# A two-helix minibinder against a Mor transcription activator domain

The binder covered a mostly helical surface of a Mor transcription activator domain-containing protein from Arcobacteraceae, where nonpolar side chains lay among charged ones. All structures and outcomes described here were computed, and none was measured.

Target sequence: MCIRINTYELLVHELGEEIAFKVCETFAGIDLKIPKKAHKTYRIKEIVKRHLKLLQEEDRKTKFVKFFSAEMQLSKRVIYKIIQEVEDELRK

Starting binder, 65 residues: SNNKSKEELIQETVDETMIEIQSVAFALYVAGGKMSKREKEEYRKRLERALEIHRRRVEEIEKAQ

The binder's first helix lay across target F27, R43, F67 and F68, while its second ran along the target's surface from E14 to F27. Each round made one or two swaps in the binder and compared the result with the reference, the best design up to that point.

Round 1. S23I and A31D went into the first helix, and the variant was predicted to bind tighter than the starting design. Binder S23 had only grazed target I47, R50 and H51, whereas the larger isoleucine packed against I47 and H51. Binder A31 had made no steady contact, and aspartate there formed a salt bridge with target R60. Either gain could have helped, offsetting the loss of binder E20's salt bridge to target R50. Both swaps entered the new reference.

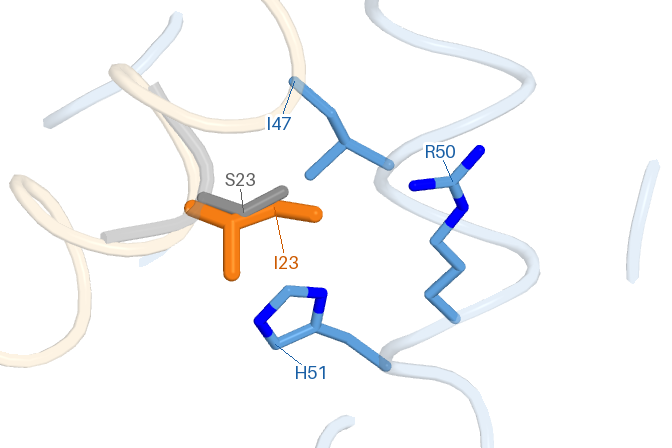
S23I beside target I47, R50 and H51, with the old side chain gray, the new one orange and target residues blue. Here and below, any dashes link polar atoms that lie close in one sampled model; a bond that most other predictions lack is treated as absent in the text.

Round 2. Carrying R44M in the second helix, the binder formed a predicted interaction that roughly matched the reference's. Arginine and methionine both rested against target I19, suggesting that this contact needed a long carbon chain more than a positive charge. The reference stayed.

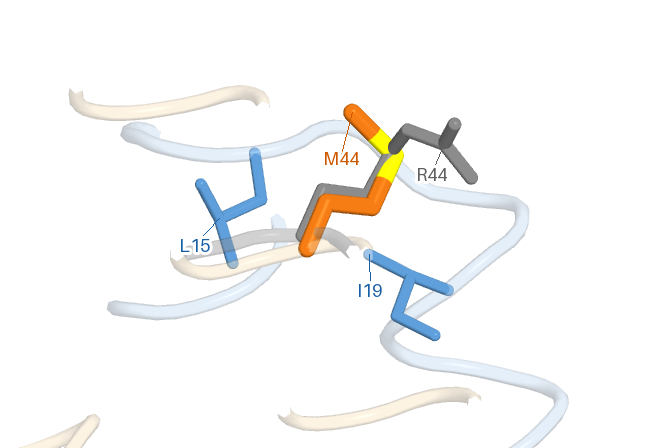
R44M with target L15 and I19.

Round 3. Following E7Y and D15Y in the first helix, the binder was expected to bind far more weakly. Binder E7 had scarcely reached target I34, but D15 had lain against target H39, Y42 and R43, forming a salt bridge with the arginine. The variant could not be placed confidently, so its contacts were unknown. A bulky ring may have fitted poorly in the aspartate's place, though the other tyrosine could also have contributed. Both swaps were discarded.

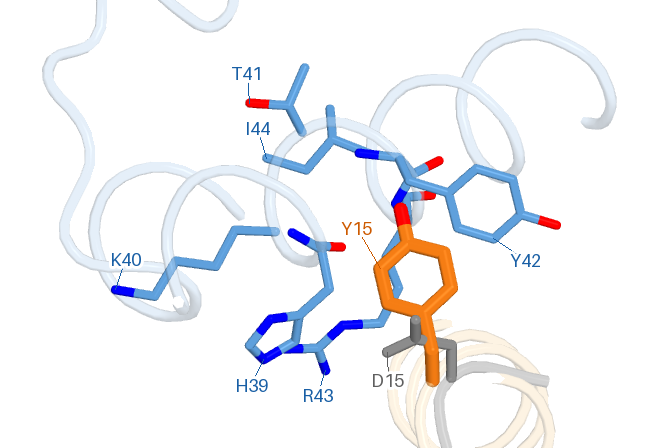
D15Y near target H39, Y42 and R43, with the variant laid onto the earlier design's pose.

Round 4. Of the reference and a variant with L28G and G33F in the first helix, the better predicted binder was the reference, by a wide margin. Binder L28 had packed against target L10, E14 and L15, while G33 had no steady partner. No reliable pose emerged for the variant. Glycine removes the leucine's nonpolar surface and tends to loosen helices, which offered a plausible explanation, but the added phenylalanine was never tested separately. Neither swap was kept.

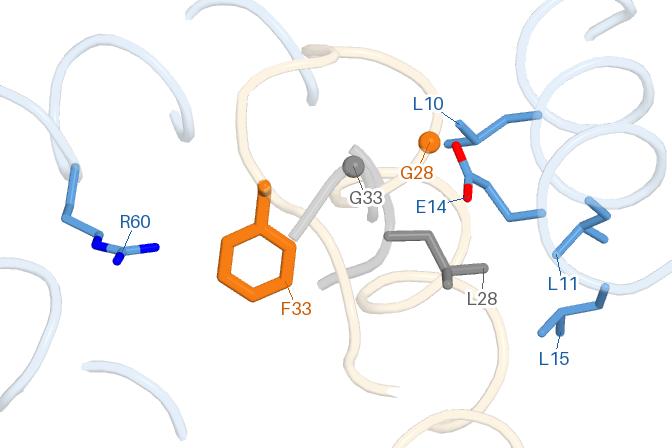
L28G and G33F with target L10, E14, L15 and R60, the variant laid onto the earlier design's pose.

Round 5. The H54L variant, changed in the second helix, was predicted to bind more tightly than the reference. Histidine had packed against target T26 and F27, and leucine kept those contacts while also reaching I30. Its nonpolar side chain may have suited this greasy patch better than the polar ring did. Binder M18 also picked up target C2, while binder V30 lost touch with target R60. This variant became the reference.

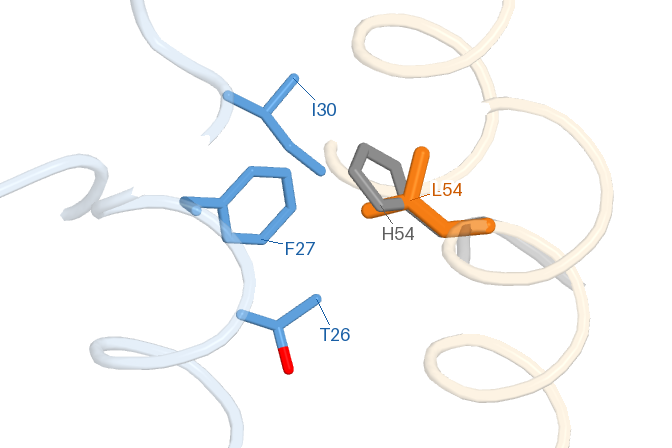
H54L with target T26, F27 and I30.

Round 6. With E7Q in the first helix, variant and reference were computed to bind about equally. Glutamate had only brushed target K33, whereas glutamine made a hydrogen bond to that residue's backbone. A bond at the edge of an interface often gains little because water can supply a similar one, which may have applied here. The swap was not retained.

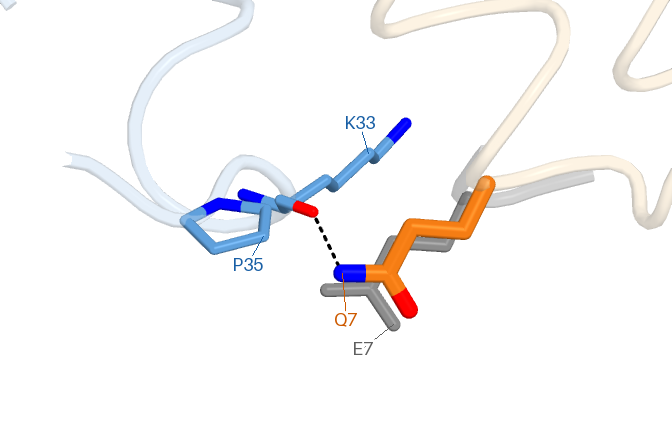
E7Q with target K33 and P35.

Round 7. Carrying M18F and A25I in the first helix, the binder formed a far weaker predicted interaction than the reference did. Methionine had touched target C2, I3 and F27, while phenylalanine met F27, R43 and M72. Isoleucine kept alanine's contact with target F67 and added T7 and L11. Elsewhere, binder Y29 lost target K63 and binder Y43 lost target L15. The two bulkier side chains may have pushed the binder out of a comfortable fit despite their new contacts. The reference stood.

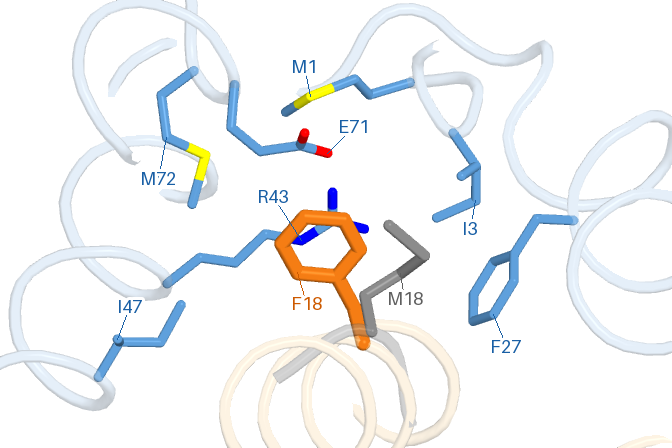
M18F with target I3, F27, R43 and M72.

Round 8. Following I23S and A27E in the first helix, the binder was predicted to bind more strongly. The restored serine gave up isoleucine's packing against target I47 and H51. Binder A27 had lacked a steady contact, but glutamate lay against target H51 and hydrogen-bonded to it. Binder E20 also regained its salt bridge to target R50. These polar contacts may have outweighed the lost packing, though the swaps could not be credited separately. Both were carried forward, alongside D31 and L54.

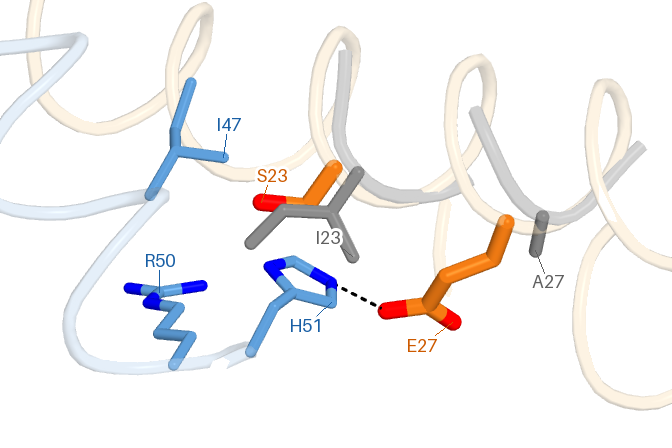
I23S and A27E with target I47, R50 and H51.

Round 9. Between the reference and a variant with K40M and L51T in the second helix, the prediction favored the reference. Methionine kept lysine's contact with target L15 but could not form its salt bridge with target E14. Threonine still touched target V23 and T26 but, being shorter than leucine, no longer reached K22. Binder R55 also lost a hydrogen bond to target T26. Lost charge pairing, thinner packing or both could have accounted for the result, and the swaps were dropped.

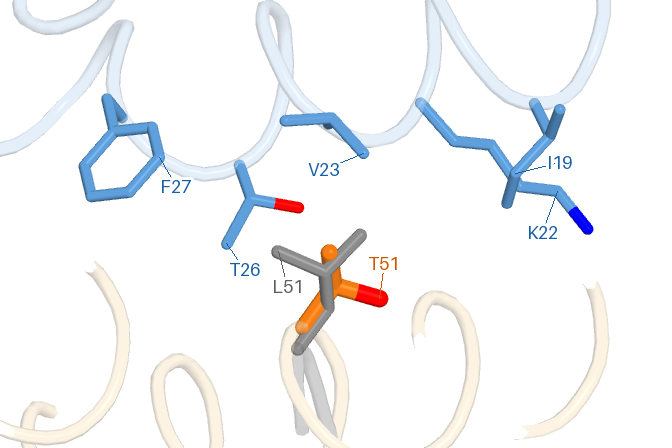
L51T with target K22, V23 and T26.

Round 10. The variant with M18F alone was predicted to bind less tightly than the reference. Both side chains at this first-helix position touched target C2, F27 and R43, so their partners did not explain the decline. A rigid ring may have fitted less well than flexible methionine, and binder Q22 did lose its packing against target E71. The drop was smaller than in round 7, hinting that A25I had added a cost there, although the references differed. Methionine stayed.

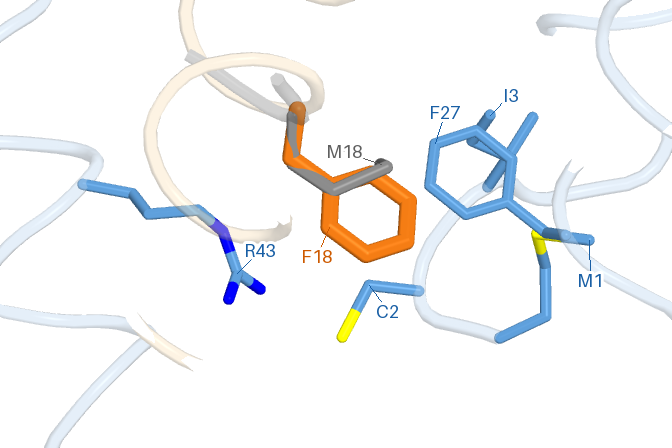
M18F with target C2, F27 and R43.

Round 11. With L54N in the second helix, predicted binding came out about level with the reference. Leucine had packed against target F27 and I30, whereas asparagine only skimmed these and T26. The contacts did not explain why this cost so little. The result also qualified round 5: the gain there may have owed as much to removing histidine as to adding leucine. The reference kept L54.

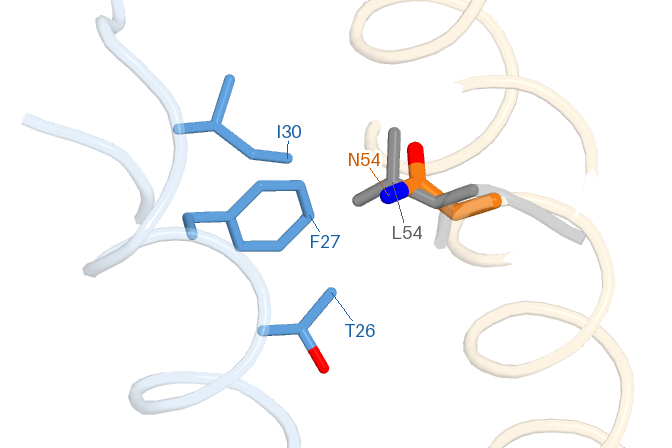
L54N with target T26, F27 and I30.

Round 12. Carrying M18R and I19E in the first helix, the binder made a much weaker modelled interaction than the reference. Arginine kept methionine's contact with target F27 but lost C2 and R43. Isoleucine had packed against target R43, E46, I47 and R50, and glutamate, still touching I47, formed salt bridges with both arginines. Those bridges probably could not repay the cost of drawing two charged groups out of water into positions that had held nonpolar ones. Neither swap went forward.

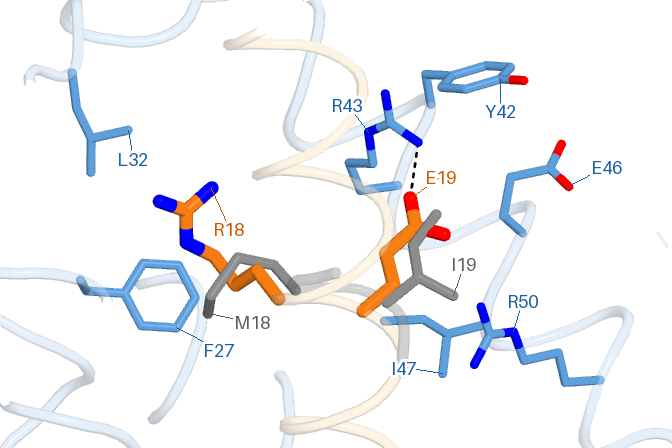
M18R and I19E with target F27, R43, I47 and R50.

Round 13. Following E48D and L51M in the second helix, the binder was expected to bind about as strongly as before. Aspartate traded glutamate's packing against target I19 for a salt bridge with target K22. Methionine kept leucine's contacts with target K22, V23 and T26 and reached I19 as well. It appeared to be a workable substitute for leucine, though opposing effects of the two swaps could have cancelled. The reference was unchanged.

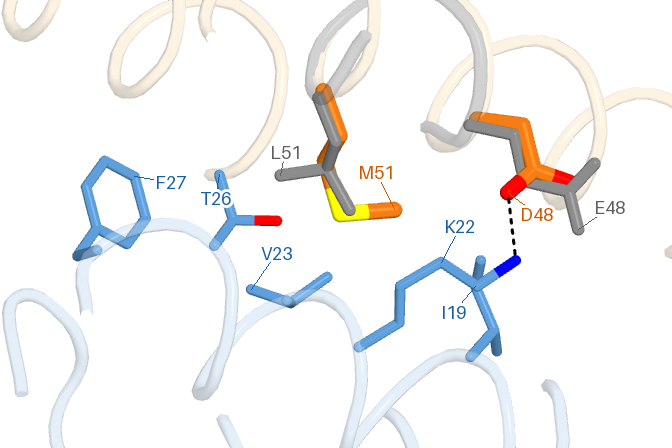
E48D and L51M with target I19, K22, V23 and T26.

Round 14. Of the reference and a variant with Q22D and E27R in the first helix, the stronger predicted binder was the reference. Glutamine had hydrogen-bonded to target R43 and E71, while the shorter aspartate made neither bond and sat against nonpolar I47 and F68. Arginine still touched target H51 but lacked glutamate's hydrogen bond, and it brought positive charge to an already basic region. Either swap could have been responsible, and both were set aside.

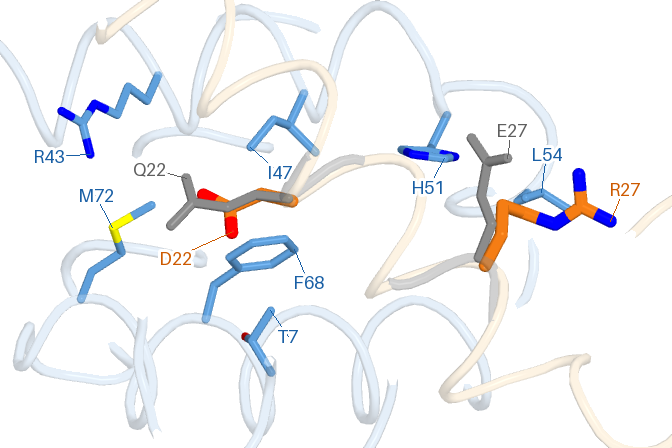
Q22D and E27R with target R43, I47, H51 and F68.

Round 15. The variant with D15N and V30L in the first helix was predicted to bind about as tightly as the reference. Asparagine gave up aspartate's hydrogen bond to target H39 and salt bridge with target R43, resting against Y42 instead. Leucine added target L54 to valine's contacts with R60 and K63, while binder D31 lost its salt bridge to R60. Either the extra packing compensated or those polar contacts were worth little. This suggested that lost charge alone did not explain round 3. The reference remained.

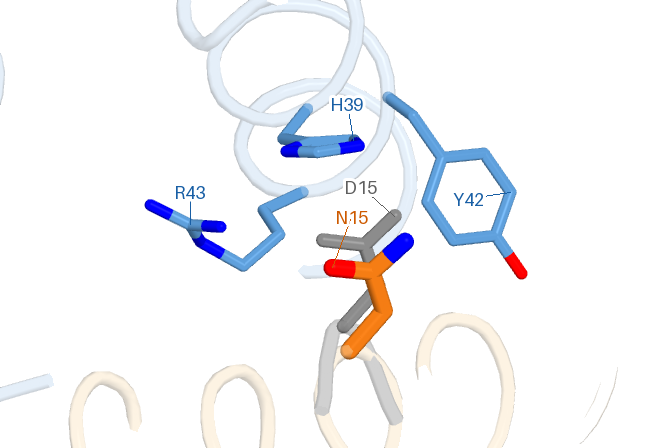
D15N with target H39, Y42 and R43.

Round 16. With E20Y in the first helix, the variant was predicted to bind far more weakly than the reference. Glutamate had formed a salt bridge with target R50, which tyrosine hardly touched. The acid may have eased repulsion between that arginine and nearby binder R46, although those two were no longer close in the variant. Since the round 1 design had improved without this bridge, tyrosine's bulk or the loss of negative charge may have mattered beyond the bridge itself. The swap was discarded.

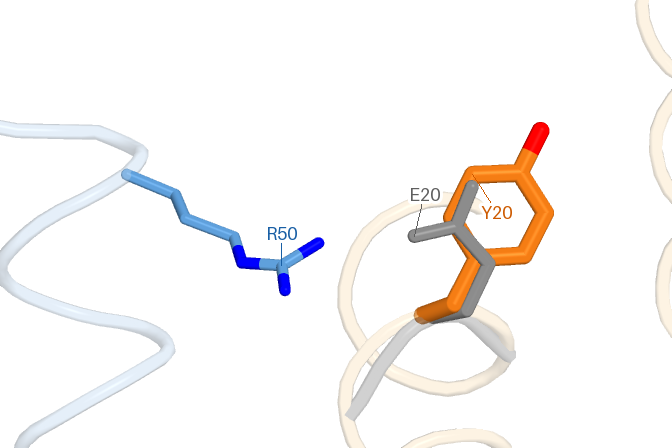
E20Y with target R50.

The best design overall came from round 8 and differed from the start by A27E, A31D and H54L. It was predicted to bind far better than the starting design, and its interface was modelled with confidence.

Final binder: SNNKSKEELIQETVDETMIEIQSVAFELYVDGGKMSKREKEEYRKRLERALEILRRRVEEIEKAQ

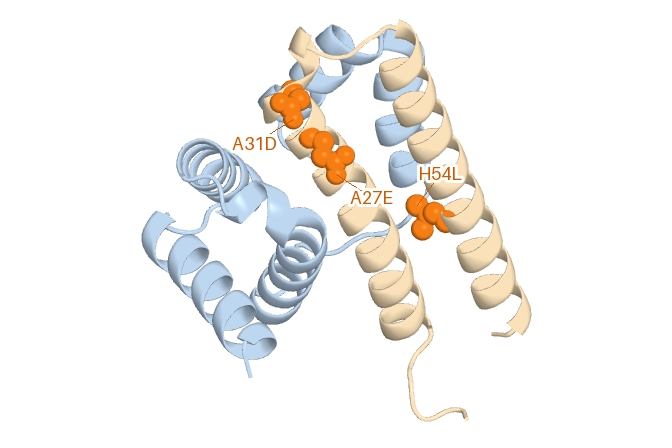
The whole final complex, with the target pale blue, the binder pale orange and side chains that differ from the start as orange spheres.

Taken together, the predictions favored a nonpolar center on the binder's first helix. Binder M18 suited target F27 better than phenylalanine did, while binder I19 lay against target I47, L28 against target L15 and a small A25 against target F67. Binder F26, never varied, covered target F64, F67 and F68. On the second helix, leucine or methionine at 51 fitted target V23 and T26, and either leucine or asparagine served at 54.

Around that center, the predictions favored polar partners: binder E20 for target R50, E27 for target H51, Q22 for target R43 and E71, and K40 for target E14, with D31 possibly helping at target R60. Of these, only E20 was tested by a single swap. Conservative changes at binder positions 7, 15, 30 and 48 were tolerated, as was methionine at 44. The changes to avoid were aromatic rings at 18 or 20 and, on the less certain evidence of paired swaps, charges at 18 and 19, tyrosine at 15, extra bulk at 25 and glycine at 28.